# Redesigning a Nanobody Against a Bacterial Cytidylyltransferase

The target is 2-C-methyl-D-erythritol 4-phosphate cytidylyltransferase from an unclassified *Paraburkholderia*.

Target sequence: MTRRLFALIPCAGTGSRSGSALPKQYRTLAGRALLHYTLAAFDALSEFAQTLVVISPDDPHFDARRFSGLRFAVSRCGGASRQASVLTGLMQLVEFGATDADWVLVHDAAR

Starting nanobody, the first reference: EVQLVESGGGVVQPGGSLRLSCVASRITSDINLMAWYRQTPGNQRDWLATIDSGDRILYADSVKGRFTVSRDNAKNTVYLQMNSLRPEDTALYYCRDFTYNYWGQGTLVTVSS

This is the structural model for those sequences.
Amino acid sequence: MTRRLFALIPCAGTGSRSGSALPKQYRTLAGRALLHYTLAAFDALSEFAQTLVVISPDDPHFDARRFSGLRFAVSRCGGASRQASVLTGLMQLVEFGATDADWVLVHDAAR
Amino acid sequence: EVQLVESGGGVVQPGGSLRLSCVASRITSDINLMAWYRQTPGNQRDWLATIDSGDRILYADSVKGRFTVSRDNAKNTVYLQMNSLRPEDTALYYCRDFTYNYWGQGTLVTVSS
């Protein structure tokens, strides 16, 4: 069938490595959340069928309005580790129509 | 906490059309993908289509060309327009949100001669 390209951004981390209560992906640079720049980069690439952001189930910081105008999807399926969040995100993509023929690029939210 | 309610199911003759609706009971800023599935007795739910907030739609090959998905974000509603219905389309139809993974209760479509 049709081969598609997806981006998967595990984004369930708390950012504790920086010593801040605000997870790194939500800190600002030049008036925008760091996550904004990652989403904007993928939004600019028309070959991506969808960009998935995986956040923790109870993430109190995510606000889709900060990213309005950008094409992405969010799922609160994040786990206790990056690897768990990647796994659950991949499983969800398949359940929503991704196939074994599709490619998934895993990219960190604040790199 | 988010409830999805499907409606519009019913009995229709082969070749007929039907439009299903899926209404989300609560608006959240982070609901942005919705999908349709169907289930026949004794089988797993089959994925049919996924729609994002920006008009991007994926269809299963089994329904491509016959079914159309659309959404009305002001009404928190996703639609499934089903045309050229066949007896094998008889099923319980469900919607599902991507963000929280809630399922609706389903709406029954019966295509019978």

The structures and binding effects described here are computed, not measured; they are plausible but untested.

## F98E

The first step replaced Phe98, in the binder's CDR3, with glutamate. Predicted binding was far weaker, so the starting design remained the reference. Phe98 had packed against the target's Leu52, Ala73, Val74, Ser75, Gln92 and Phe96, while its backbone hydrogen-bonded to Ser75 and Gln92. With Glu98, the model found no placement it could trust. A likely reason is that a negative charge suits this largely nonpolar patch poorly.

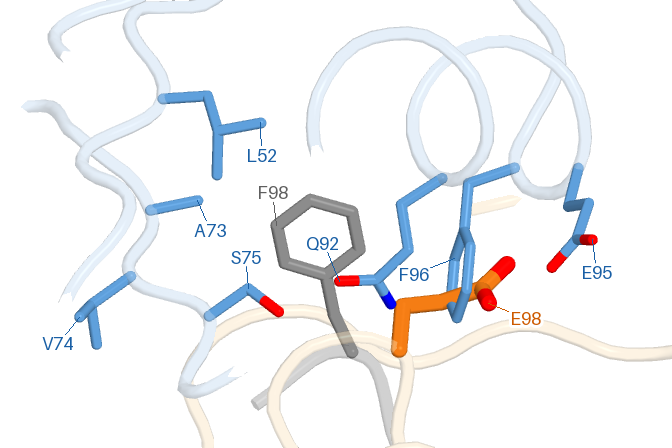
F98E, with the old side chain in gray, the new one in orange and target residues including Leu52, Val74 and Phe96 in blue, the variant being laid onto the earlier pose. In every panel, a dashed line is a polar contact in that particular model; the description keeps to bonds found in a majority of the models.

## R96F

Next, Arg96, also in CDR3, became phenylalanine. Predicted affinity decreased greatly, and the reference did not change. Arg96 had formed a salt bridge with the target's Glu95 and packed on its Phe96. No reliable position emerged for the new side chain. Phenylalanine is uncharged and cannot pair with Glu95, which probably contributed.

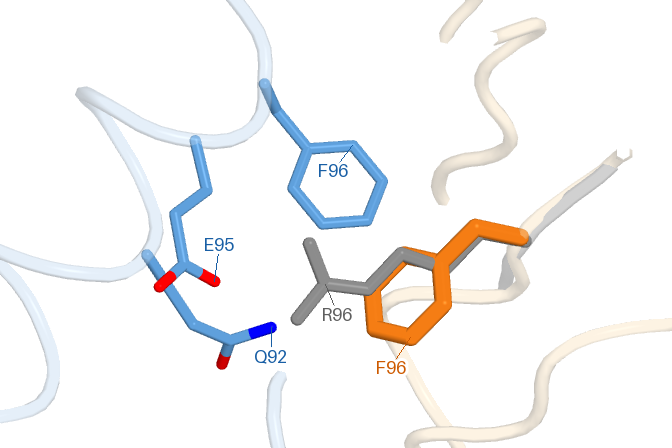
R96F near the target's Gln92, Glu95 and Phe96, with the variant laid onto the earlier pose.

## S29N/D52E/F98V

This step combined three changes: S29N in CDR1, D52E in CDR2 and F98V in CDR3. Together they gave far weaker predicted binding, and the starting design was kept. Ser29 had only grazed the target's Asp63 and Ala64, Asp52 had hydrogen-bonded to Gln50, and Phe98 had filled the nonpolar patch. The model was unsure where the variant would sit. Valine is smaller than phenylalanine and may fill that patch less well, but the result cannot be assigned to any one change.

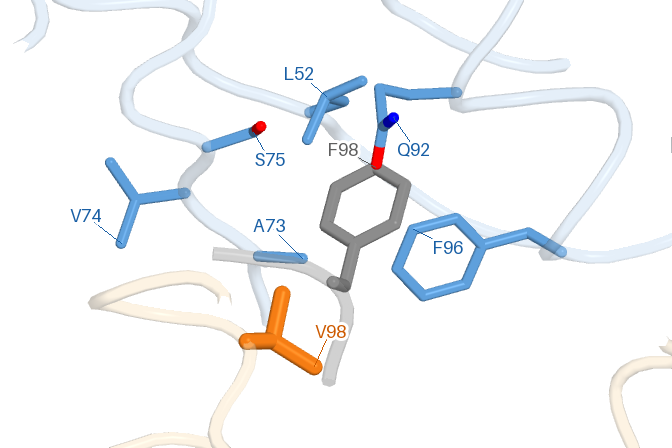
The F98V part of the combination, near the target's Leu52, Ala73, Val74, Gln92 and Phe96.

## F98M

Here Phe98 became methionine, with nothing else altered. Predicted binding was stronger, and the F98M design became the new reference. Met98 packed on the target's Leu52, Gln92, Leu93 and Phe96, and its backbone kept the hydrogen bond to Ser75. Contacts with Ala73 and Val74 were given up. Elsewhere, the side chain of Ser53 gained hydrogen bonds to the backbone of Leu70 and Phe72. Methionine is nonpolar and flexible, so it may suit this patch while letting neighboring residues settle.

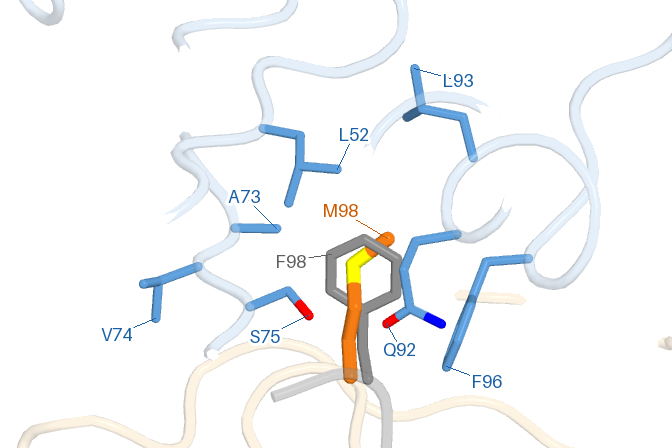
F98M near the target's Leu52, Gln92, Leu93 and Phe96.

## R56D/R96H/N101D

Three changes followed: R56D in CDR2, and R96H and N101D in CDR3. The combination made predicted affinity fall sharply, leaving the F98M design as the reference. Arg56 had hydrogen-bonded to the backbone of the target's Phe48 and packed on Ala49 and Arg71. Arg96 had paired with Glu95, and Asn101 had hydrogen-bonded to Gln92. The model could not place the variant with confidence. The added negative charge may disfavor an interface that includes Glu95, though the separate contributions are unknown.

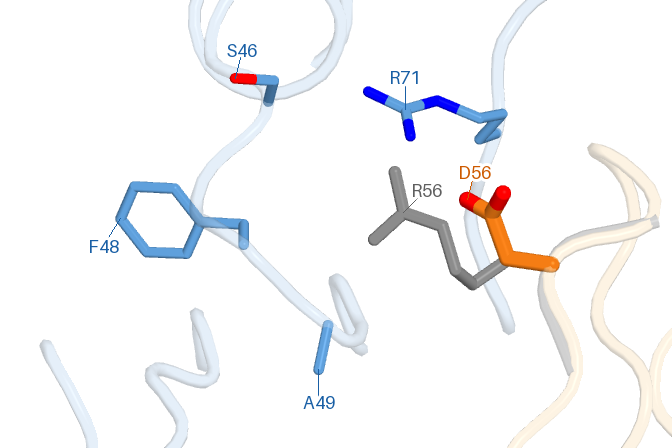
The R56D part of the combination near the target's Phe48, Ala49 and Arg71, with the variant laid onto the earlier pose.

## S53N

Ser53, in CDR2, was changed to asparagine. Predicted binding became far weaker, and the reference stayed in place. Ser53's side chain had hydrogen-bonded to the backbone of the target's Leu70 and Phe72. Asn53 instead packed on Phe72 and formed a backbone-to-backbone hydrogen bond with it. Meanwhile, the binder's Asn32 lost its hydrogen bonds to the backbone of Phe72 and Val74, and its packing on Ala73. The larger side chain's local gains may not have made up for those losses.

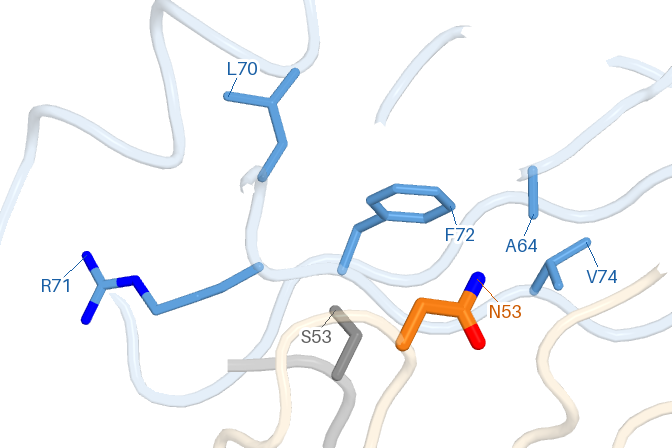
S53N near the target's Leu70, Arg71, Phe72 and Val74.

## S29Y

At the CDR1 edge of the interface, Ser29 became tyrosine. This was a large loss in predicted affinity, and the F98M design carried on. Ser29 had packed on the target's Arg65, but Tyr29 held no lasting contact. The binder's Met98 lost its backbone hydrogen bond to Ser75, and Thr99 lost contacts with Val74 and Arg76. Tyrosine's much greater bulk may be hard to accommodate here.

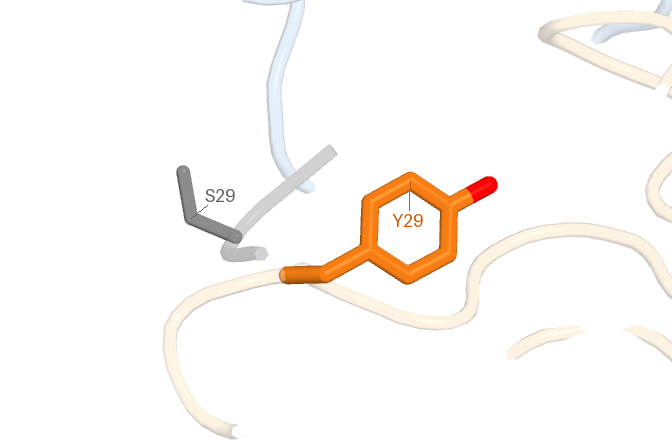
S29Y, with the old binder laid onto the new pose and no target residue close enough to be drawn.

## S53V/R56Q/Y100Q

This step joined S53V and R56Q in CDR2 with Y100Q in CDR3. Predicted binding was again far weaker, so the reference was unchanged. Ser53 had hydrogen-bonded to the target's Leu70 and Phe72 backbone, Arg56 had held the Phe48 to Ala49 stretch, and Tyr100 had both packed on and hydrogen-bonded to Arg76. None of the replacements could be positioned dependably. Valine's side chain cannot hydrogen-bond, a plausible handicap at position 53, but the three effects cannot be separated.

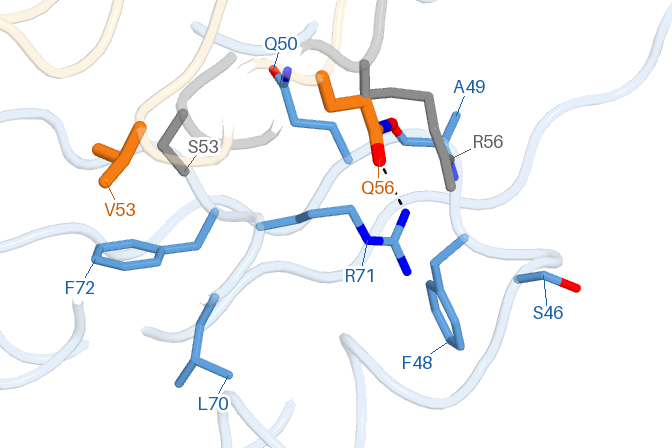
The R56Q and S53V parts of the combination, near the target's Phe48, Ala49, Leu70, Arg71 and Phe72.

## R56K

Arg56 was then changed alone, to lysine. Predicted affinity dropped steeply, and the F98M design remained the reference. The arginine had reached the backbone of the target's Phe48 and packed on Ala49 and Arg71, despite the like charge of Arg71. Lysine keeps the positive charge, yet yielded no trustworthy pose. Charge alone therefore seems insufficient; arginine can form more hydrogen bonds, which may matter here.

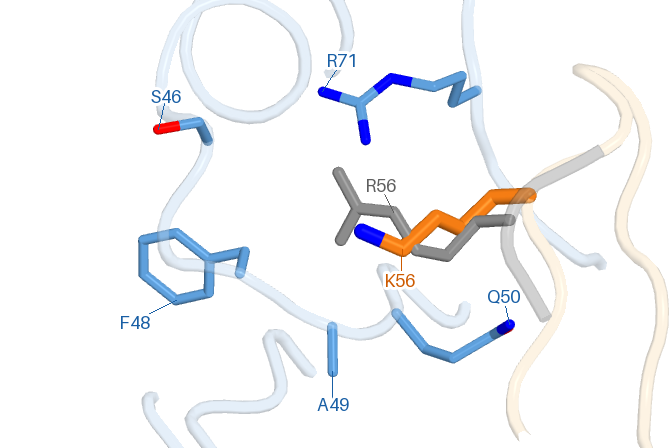
R56K near the target's Phe48, Ala49, Gln50 and Arg71.

## D97M

In CDR3, Asp97 became methionine. Predicted binding was much weaker, and the change was not kept. Asp97 had made only slight contact with the target's Phe96, and Met97 made none that lasted. Yet the losses spread: Asp30 lost its salt bridge with Arg76, Ala35 its packing on Phe96, and Trp47 its hydrogen bond to the Phe96 backbone. The contacts do not show why a change at this position would reach so far.

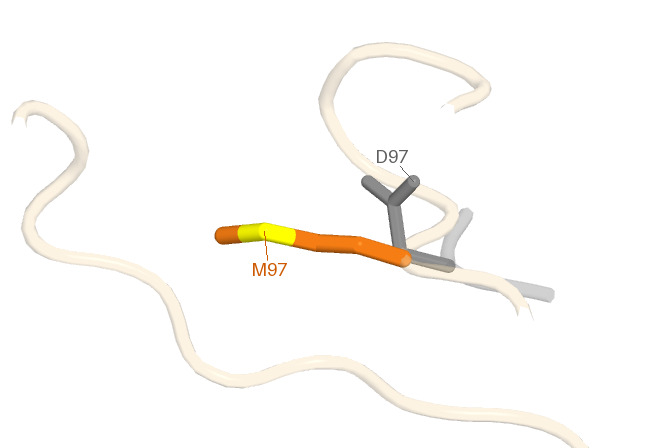
D97M, with no target residue close enough to be drawn.

## R96K

Arg96 was revisited, this time as lysine. The outcome was far weaker predicted binding, with no change of reference. Lys96 kept the salt bridge with the target's Glu95 but lost the packing on Phe96. Thr99 also lost its backbone hydrogen bond with Val74 and its packing on Arg76. As at position 56, keeping the charge was not enough; arginine's broader, flat end group may suit the neighboring aromatic ring better.

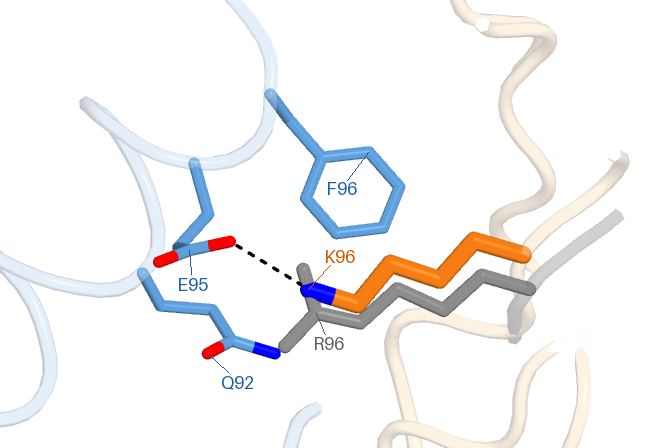
R96K near the target's Gln92, Glu95 and Phe96.

## L33W

Leu33, in CDR1, became tryptophan. Predicted binding was weaker, though not drastically so, and the F98M design was retained. Leu33 had packed on the target's Gln50, Ala73 and Phe96. Trp33 touched more, packing on Leu52, Ala73, Ser75, Gln92 and Phe96 and hydrogen-bonding to Gln50. In exchange, Asn32 lost contacts with Phe72 and Ala73, and Ala35 lost its packing on Phe96. Tryptophan's size may have disturbed these neighbors.

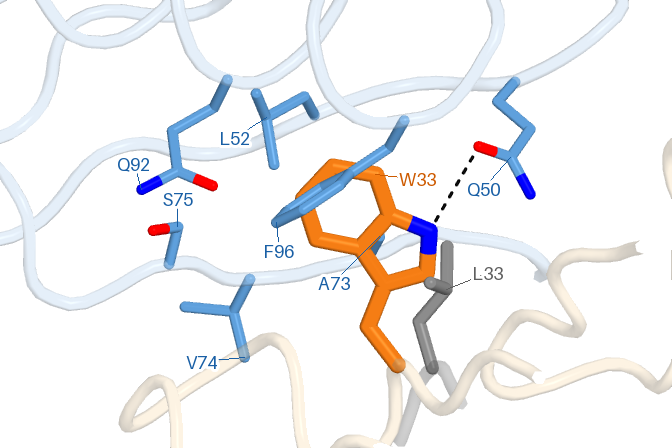
L33W near the target's Gln50, Leu52, Ala73, Gln92 and Phe96.

## L58N

At the far end of CDR2, Leu58 became asparagine. Predicted affinity increased, and this design, carrying F98M and L58N, became the reference. Leu58 had packed on the target's Phe6; Asn58's side chain instead hydrogen-bonded to the backbone of Ala49. Asp52 also gained packing on Gln50 and Arg71. A polar side chain probably suits this spot because it can bond to exposed backbone, which leucine cannot.

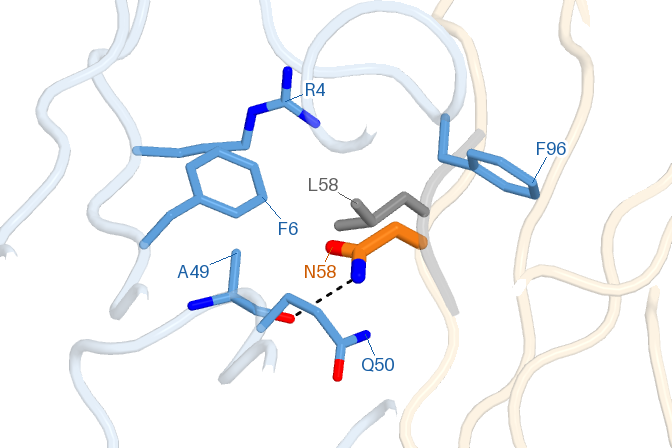
L58N near the target's Phe6, Ala49, Gln50 and Phe96.

## S53N, now beside Asn58

The serine-to-asparagine change was repeated on the new reference. Predicted binding was once more far weaker, and the reference held. Asn53 hydrogen-bonded to the backbone of the target's Phe67 and Leu70 and still packed on Phe72, while Gly54 gained a backbone hydrogen bond with Leu70. But Asn32 again lost its contacts with Phe72, Ala73 and Val74. The repeated pattern suggests that Asn53 and Asn32 are poorly compatible.

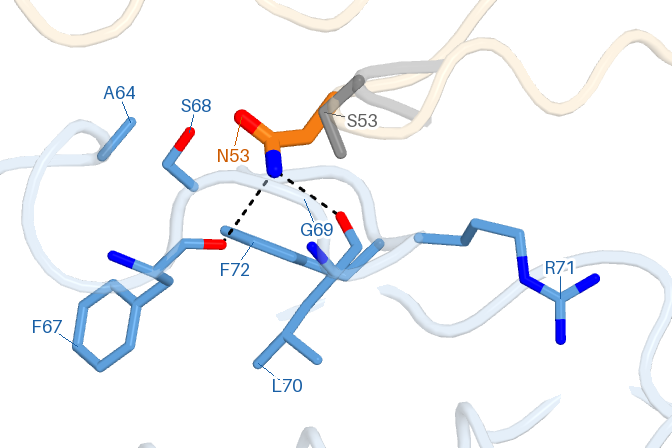
S53N on the L58N background, near the target's Phe67, Leu70, Arg71 and Phe72.

## N101H

Near the end of CDR3, Asn101 became histidine. This sharply reduced predicted affinity, and the reference was kept. Asn101 had hydrogen-bonded to the target's Gln92; His101 bonded to both Ser75 and Gln92 and packed on the latter. However, Leu33 lost contact with Gln50, and Ala35 and Arg96 no longer packed on Phe96. The bulkier ring may have gained its own contacts at its neighbors' expense.

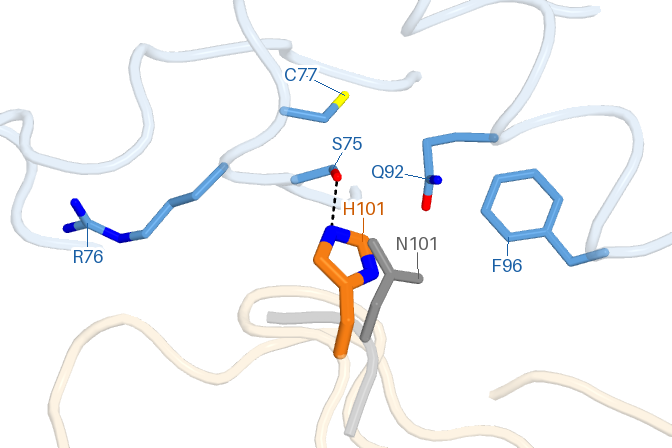
N101H near the target's Ser75, Arg76, Gln92 and Phe96.

## N32T/D52G/R56S

This step combined N32T in CDR1 with D52G and R56S in CDR2. Predicted binding was far weaker, and the reference stood. Thr32 kept a hydrogen bond to the target's Val74 backbone but lost the one to Phe72. Gly52 gave up packing on Gln50 and Arg71, and Ser56 lost bonds to the backbone of Phe48 and Arg71. All three side chains are smaller, which fits the reduced contact, but their shares of the loss are unknown.

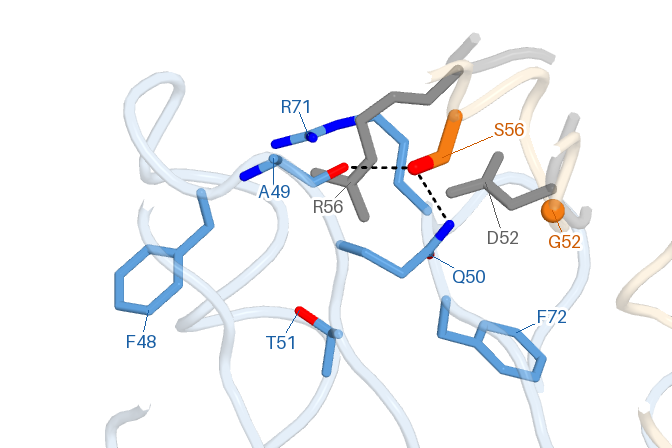
The R56S and D52G parts of the combination, near the target's Phe48, Ala49, Gln50, Arg71 and Phe72.

## D97Y/Y100A/N101W

Three CDR3 changes came together: D97Y, Y100A and N101W. They left predicted affinity far lower, so the reference again went unchanged. Tyr100 had packed on and hydrogen-bonded to the target's Arg76, and Asn101 had bonded to Gln92. The model offered no dependable arrangement for the variant. Alanine is too small to replace tyrosine's contacts with Arg76, though the other two changes may matter as much.

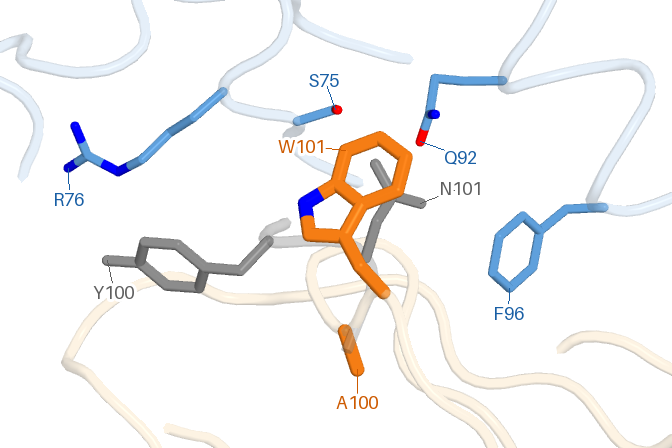
The N101W and Y100A parts of the combination, near the target's Ser75, Arg76, Gln92 and Phe96.

## N32L/L33F/S53N

The last step paired N32L and L33F in CDR1 with S53N in CDR2. Predicted binding was stronger, and this design became the reference. Leu32 replaced Asn32's polar contacts with packing on the target's Ala64 and Val74. Phe33 kept the packing on Ala73 and Phe96, and Asn53 stayed bonded to the Leu70 backbone and packed on Phe72. Asp30's salt bridge with Arg76 was lost. S53N alone had done poorly on this same background, so its partners matter; perhaps Leu32 helps because it does not rely on the polar contacts that Asn32 had lost.

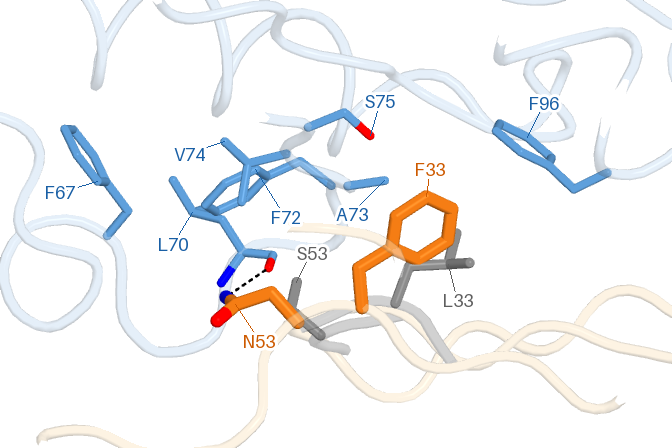
The S53N and L33F parts of the combination, near the target's Phe67, Leu70, Phe72, Ala73 and Phe96.

The best design overall carries N32L, L33F, S53N, L58N and F98M, with far stronger predicted binding than the start.

Final nanobody: EVQLVESGGGVVQPGGSLRLSCVASRITSDILFMAWYRQTPGNQRDWLATIDNGDRINYADSVKGRFTVSRDNAKNTVYLQMNSLRPEDTALYYCRDMTYNYWGQGTLVTVSS

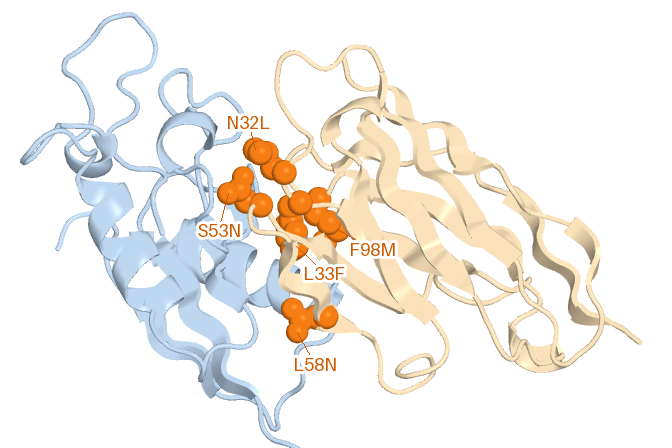
The whole final complex, with the target in pale blue, the binder in pale orange and the side chains that differ from the start as orange spheres.

## What this target wants from a binder

The predictions favor a nonpolar center framed by precise polar contacts. At binder position 98, flexible, nonpolar methionine did better than phenylalanine, while glutamate did badly; valine was tried only in company. Position 96 favors arginine, which both pairs with the target's Glu95 and can pack on Phe96. Lysine managed only the first.

Along CDR2, position 56 favors arginine, and position 58 favors a polar side chain such as asparagine that can reach the Ala49 backbone. Asparagine at 53 looks useful only alongside the changes at 32 and 33, where leucine and phenylalanine were favored as a group. Tryptophan at 33 was too costly on its own.

In CDR3, it seems best to keep Asp97 and Asn101, since single changes there were heavily penalized. Tyr100 is probably worth keeping for its contact with Arg76, but it was changed only in combinations. At the rim, bulky tyrosine at 29 is best avoided. More broadly, a new side chain's own contacts are a poor guide if its neighbors lose theirs.